# A helical minibinder against ribosomal protein uL14

One valine on a strand of eukaryotic uL14, a protein of the large ribosomal subunit, offers a partner both a nonpolar side chain to pack against and a backbone available for hydrogen bonding. Around it lies a largely hydrophobic surface of strands bordered by loops.

Target sequence: MSKRGRGGTAGAKFRISLGLPVGAVINCADNTGAKNLYIIAVNGIKGRLNRLPAAGAGDMIVATVKKGKPELRKKVMPAVVIRQRKPYRRKDGMFLYFEDNAGVIVNNKGEMKGSAITGPVAKECADLWPRIASNASSIA

Starting binder sequence: SMRERFERKLSETVYTSGEEFDRNFREFKRMLEKYDDPTAKLIIIILEHWKEANEGAKQFLRPILYRTLERFLLRNEQ

Backbone model:
């Protein structure tokens, strides 16, 4: 969206409900050979009072691989959440959720380690991460 | 002060490696565990995986650790 609406870029952020705390295990949707990601850290969050931080679609996390190729296990690397099961509301008022929680492994610049993504990528993720969007087969 | 002690120990932990990291983390973990605090547990989880993190992950984690420690201190400092 280039209409300026002042903020008019894909980066203009609408807050969504966050469902993935530290300790959550999510599917790995890329083709690196990782099957899952265990979340060890989520980015700091604005709603901080007595709330522990959590991640949602479009957030960068740090994770380790618990299942997958041996060369990927026991390594800690950045990832981005591309789908979440927890329902959330979009700006147009529509609620939605995905069938699973999933992420893809990236470097700290947001470039994917893999080259392909299985399943849809949430628009919230695609809007923030062009390299992930370019590898997405569908964007929901 | 508590803030100064905890901030110093975090810095000593995340800017050392090998045996020095192990000693620093062991001491920091004992300091944090006294509080039975979920924010402290988040710090401990990150540091338990520290040596397995690549430099990109560490660059991402250091700001998170300092922000998480700040939240811990706000909850537990007088």
């Amino acid at each position: 969206m280039s209409k300026r609406g002042r903020g008019g870029t894909a980066g203009a952020k609408f807050r969504i409900s966050l469902g993935l705390p530290v300790g959550a295990v999510i599917n790995c949707a890329d083709n690196t050979g990782a099957k899952n990601l265990y979340i060890i850290a989520v980015n700091g969050i604005k709603g901080r009072l007595n709330r522990l931080p959590a991640a949602g679609a479009g957030d960068m996390i740090v994770a380790t691989v618990k299942k997958g190729k041996p060369e990927l296990r026991k390594k800690v690397m950045p990832a981005v959440v591309i789908r979440q099961r927890k329902p959330y509301r979009r700006k147009d008022g529509m609620f939605l959720y995905f069938e699973d929680n999933a992420g893809v492994i990236v470097n700290n610049k947001g470039e994917m380690k893999g080259s392909a993504i299985t399943g849809p990528v949430a628009k919230e993720c695609a809007d923030l991460w062009p390299r992930i969007a370019s590898n997405a087969s569908s964007i929901a | 002060s508590m803030r100064e002690r905890f901030e110093r120990k975090l810095s000593e932990t995340v800017y050392t490696s090998g045996e020095e990291f192990d000693r620093n983390f062991r001491e920091f973990k004992r300091m944090l565990e006294k509080y039975d605090d979920p924010t402290a547990k988040l710090i401990i989880i990150i540091l338990e995986h520290w040596k397995e993190a690549n430099e990109g992950a560490k660059q991402f984690l250091r700001p998170i650790l300092y922000r998480t420690l700040e939240r811990f201190l706000l909850r537990n400092e007088q």

In the starting complex that valine, target V76, formed a backbone hydrogen bond with binder E52 and touched binder A53 and A57. The 78-residue binder laid its third and fourth helices across the site. Each round tested one or two swaps on the best design so far, called the incumbent. All structures and binding effects were computed with a model, not measured.

## Round 1: A53L

The A53L variant ranked far worse than the starting design. In the loop between the binder's third and fourth helices, A53 had rested against target V76. With leucine the binder could not be placed reliably, which suggests that the larger side chain lacked room.

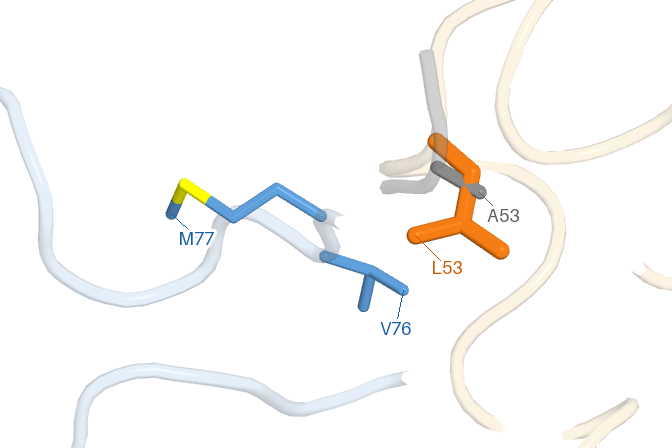
Binder swap A53L, laid onto the earlier pose, with the old side chain gray, the new one orange and target V76 and M77 blue. In every panel, a dashed line is a polar contact in that particular model; a bond that most other predictions lack is treated as absent in the text.

## Round 2: F21Y

F21Y left the ranking about the same and was not kept. Neither ring made steady contact with the target from this position in the second helix. Elsewhere, binder R71 moved its hydrogen bond from the backbone of target R51 to that of G47.

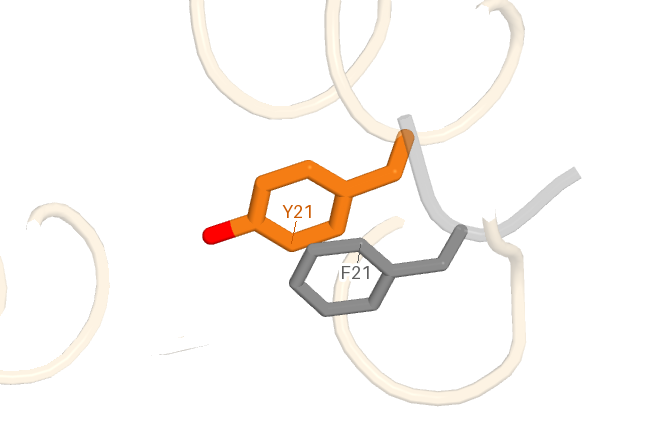
Binder swap F21Y, with no target residue near enough to be drawn.

## Round 3: H49M and A57F

Together, H49M and A57F were predicted to weaken binding greatly. Binder H49, in the third helix, had touched target I40, and binder A57, in the fourth, had touched target V76. No dependable pose emerged. Crowding by phenylalanine is plausible, but the two effects could not be separated.

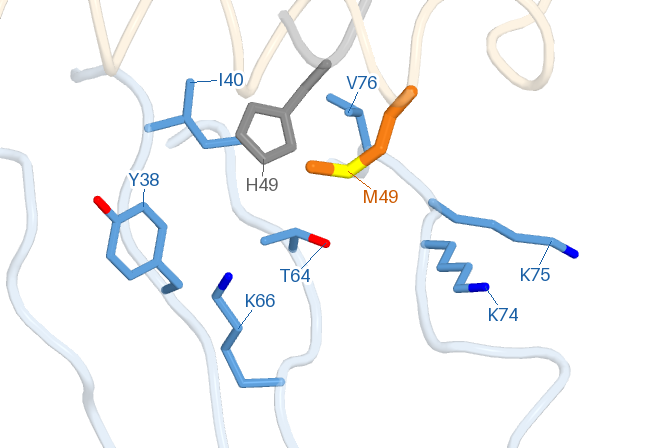
Binder swap H49M among target residues including Y38, I40, T64 and V76.

## Round 4: H49V

H49V scored below the incumbent. Valine met target T64 where histidine had met I40, and the binder shifted. Despite new packing elsewhere, binder L42 left target P53, binder I46 left target A41, and binder E52 lost its backbone bond to target V76. The short, branched side chain seemed unable to support the original arrangement.

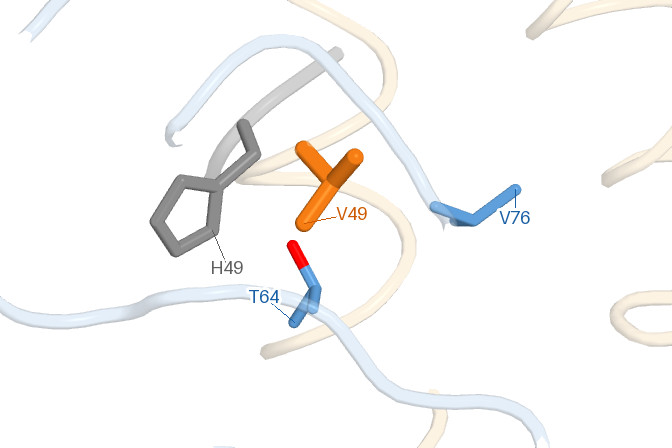
Binder swap H49V near target T64 and V76, with the old binder laid onto the new pose.

## Round 5: G56D

G56D was predicted to strengthen binding greatly, and the variant became the incumbent. Near the start of the fourth helix, glycine had only grazed target N108. Aspartate packed against target P78, N107 and N108 and formed hydrogen bonds with N108, whose amide is a natural partner for a carboxylate.

Nearby, binder N54 gained a backbone bond to target V76, and binder A57 reached target M77 and P78. These gains apparently outweighed the packing lost between binder E52 and target K74 and between binder I64 and target A41.

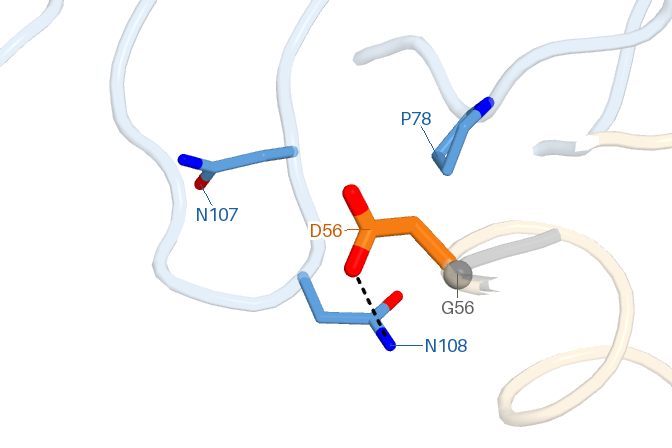
Binder swap G56D beside target P78, N107 and N108.

## Round 6: N54D

With N54D, the design ranked lower than the new incumbent. This loop residue lost its backbone bond to target V76, and binder D56 lost a hydrogen bond to target N108. A second negative charge so close to D56 may have unsettled the loop, since a side chain can influence even bonds made by the backbone.

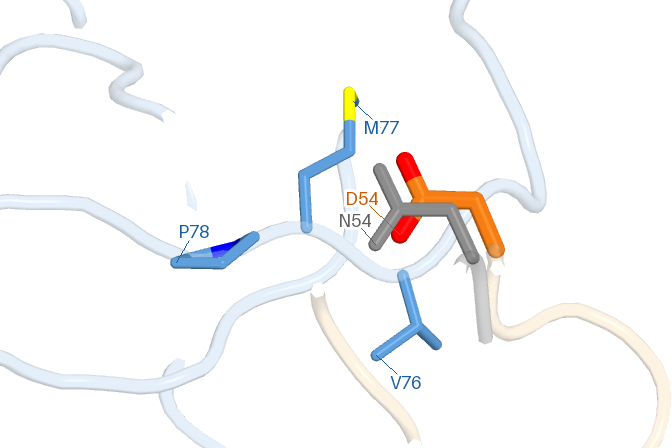
Binder swap N54D beside target V76, M77 and P78.

## Round 7: L61K and R67E

The pair L61K and R67E scored far below the incumbent. In the fourth helix, L61 had packed against target V62, while R67 only brushed target I45. The variant had no trustworthy placement. Burying lysine against a valine would probably be costly, although the charge reversal at position 67 may also have contributed.

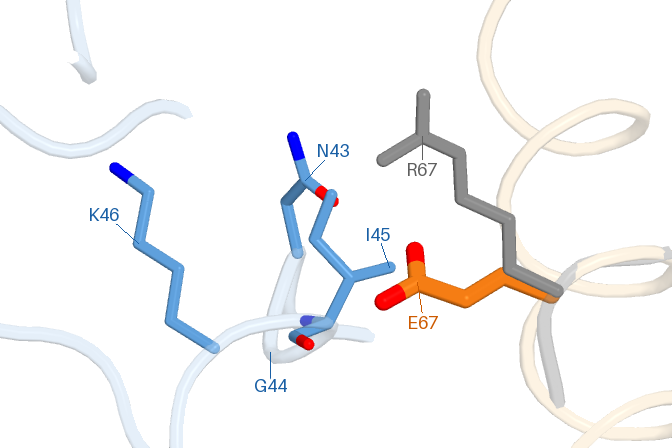
Binder swap R67E, laid onto the earlier pose, near target N43, G44, I45 and K46.

## Round 8: L61F

L61F was expected to hurt badly. Leucine's contact with target V62 again gave way to an uncertain pose. Because phenylalanine is also nonpolar, this position appeared to depend on size and shape as well as hydrophobicity.

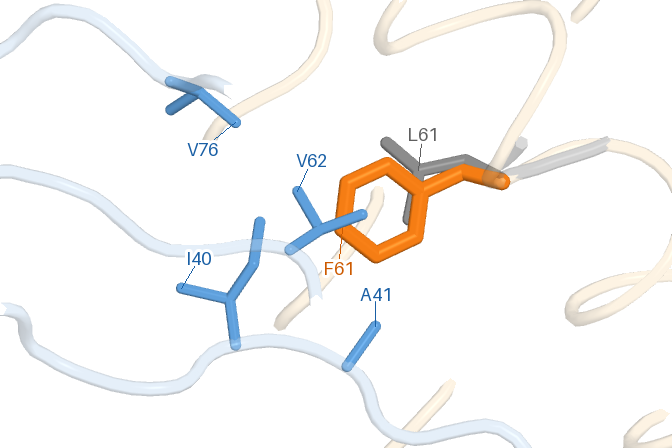
Binder swap L61F, laid onto the earlier pose, with target I40, A41, V62 and V76.

## Round 9: P38L

P38L ranked about level with the incumbent, so proline stayed. Both side chains lay against target L52 from the beginning of the third helix, and leucine found no additional partner.

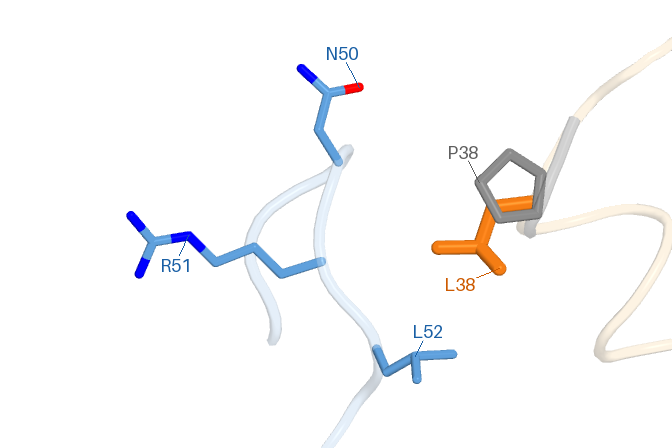
Binder swap P38L near target N50, R51 and L52.

## Round 10: F60W

The swap F60W ranked far lower than the incumbent. From the fourth helix, phenylalanine had covered target N43, M60, I61 and V62, of which tryptophan retained only N43 and M60. The larger ring probably fitted poorly against the strand, and contacts gained elsewhere did not compensate.

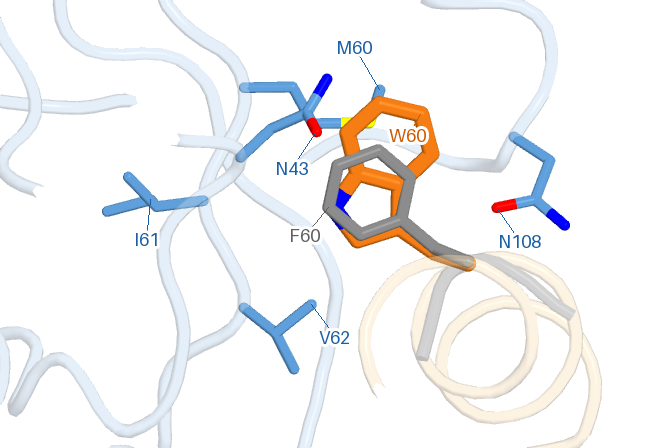
Binder swap F60W with target N43, M60, I61, V62 and N108.

## Round 11: H49I

H49I was predicted to weaken binding sharply. Histidine had spanned target I40 and V76, whereas isoleucine touched target T64. The binder shifted much as it had with valine, again breaking the backbone bond between binder E52 and target V76. Both replacements branch at the beta carbon, so that shape, or the loss of histidine's flat polar ring, may have been responsible.

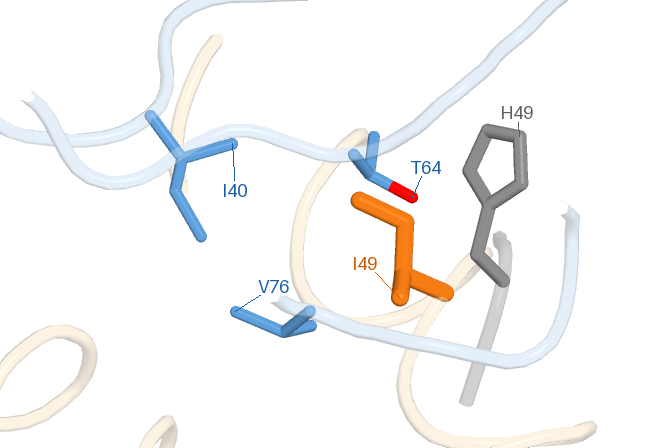
Binder swap H49I near target I40, T64 and V76, with the old binder laid onto the new pose.

## Round 12: I45L

I45L scored above the incumbent and was carried forward. In the binder's third helix, isoleucine had touched target V22 and I40, while leucine kept only I40, so the contacts did not explain the gain. Leucine's greater preference for helices is one possible reason.

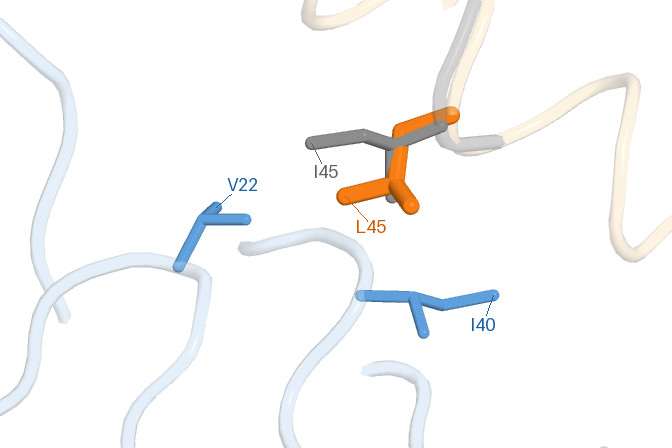
Binder swap I45L beside target V22 and I40.

## Round 13: T39F and F60L

The combination of T39F and F60L ranked better, and both swaps entered the incumbent. In the third helix, threonine had lacked a steady partner, whereas phenylalanine reached target N50 and L52. Binder L60 kept target M60 and V62, gave up N43 and added P78 and N108.

Binder N54 also gained target M77, while binder T68 and R71 left target I45. The benefit could have come from covering the target loop, from the fit of the smaller leucine, or from both.

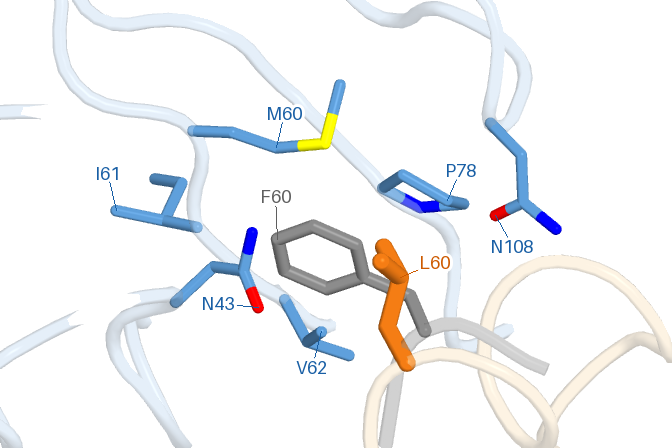
Binder swap F60L among target residues including M60, V62, P78 and N108.

## Round 14: R71K

R71K made little difference to the ranking and was set aside. Late in the fourth helix, arginine had donated hydrogen bonds to the backbone of target G47 and R48 and leaned on target L49. Lysine, also long and positive, preserved all of this except the G47 bond, which therefore seemed dispensable.

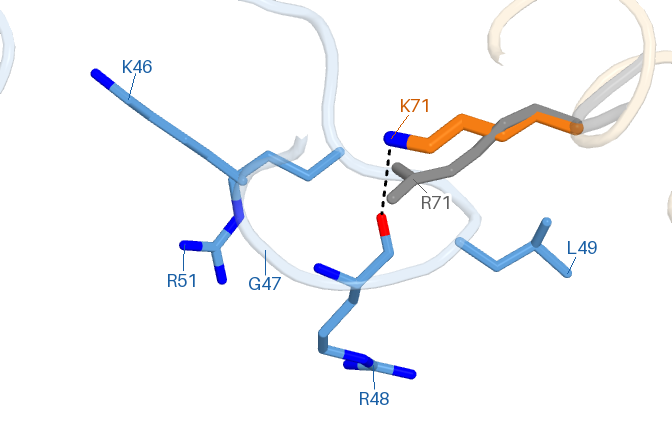
Binder swap R71K with target K46, G47, R48, L49 and R51.

## Round 15: H49M and D56G

H49M with D56G ranked far worse than the incumbent. Methionine held target I40 and V76 but lost T64. Glycine gave up the hydrogen bond to target N108 and scarcely reached that residue or P78. Round 5 suggests that removing the aspartate was costly, but methionine was never tested alone, so its share remained unknown.

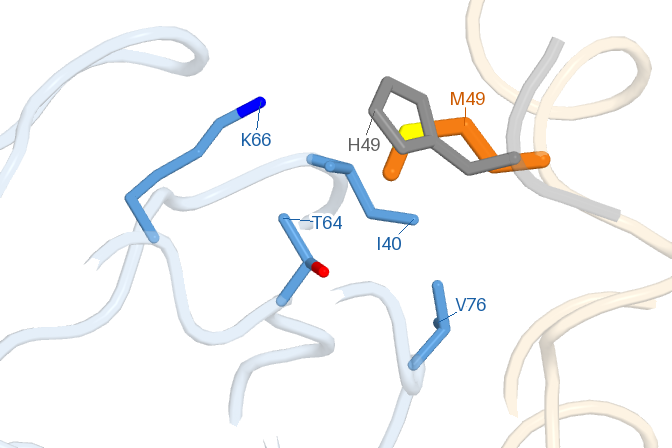
Binder swap H49M near target I40, T64, K66 and V76.

## Round 16: F39Y

F39Y scored on a par with the incumbent, which kept its phenylalanine. Tyrosine retained target L52, traded packing on N50 for L49, and hydrogen-bonded to the backbone of target L49 and R51. Those bonds may merely have repaid the cost of taking the hydroxyl out of water.

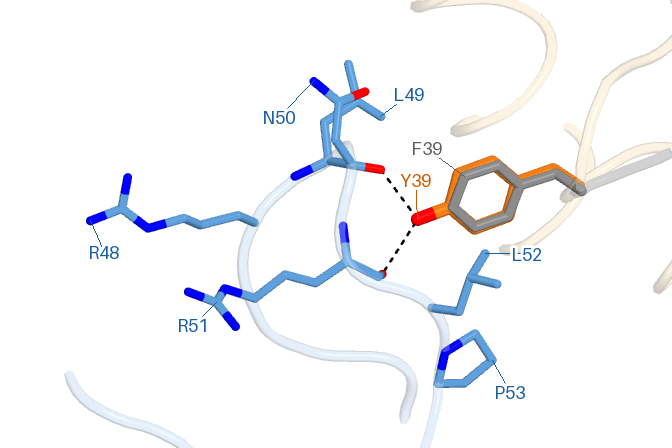
Binder swap F39Y against the target loop from R48 to P53.

## The final design and what the target wants

The best design was that of round 13, which carried T39F, I45L, G56D and F60L and ranked far better than the start, with a confidently predicted interface.

Final binder sequence: SMRERFERKLSETVYTSGEEFDRNFREFKRMLEKYDDPFAKLIILILEHWKEANEDAKQLLRPILYRTLERFLLRNEQ

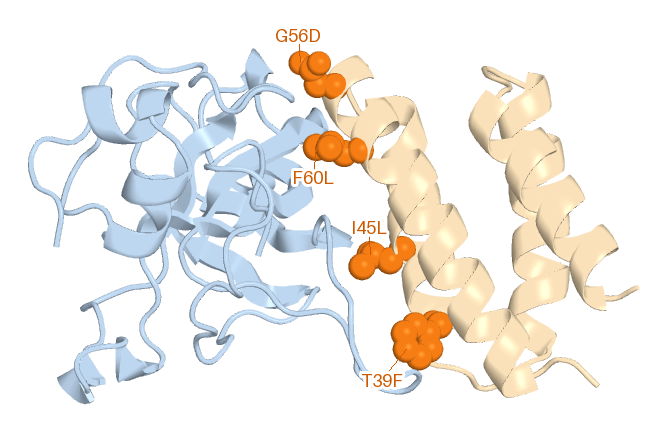
The final complex, with the target pale blue, the binder pale orange and side chains that differ from the start as orange spheres.

The predictions favored a binder whose backbone paired with target V76 through positions 52 and 54, with small alanines at 53 and 57 and an aspartate at 56 to engage target N108. Over the target's strands they favored histidine at binder position 49 and leucines at 45 and 61, facing target I40 and V62. Leucine at binder position 60 and phenylalanine at 39 were favored as a pair. Along the target loop from G47 to L52 the demands were looser: the binder could carry proline or leucine at 38, phenylalanine or tyrosine at 39, and arginine or lysine at 71.

The predictions argued against extra bulk at binder positions 53, 60 and 61, valine or isoleucine at 49, and aspartate at 54. Phenylalanine at 57, lysine at 61, glutamate at 67 and methionine at 49 were also suspect, though each appeared only alongside another swap.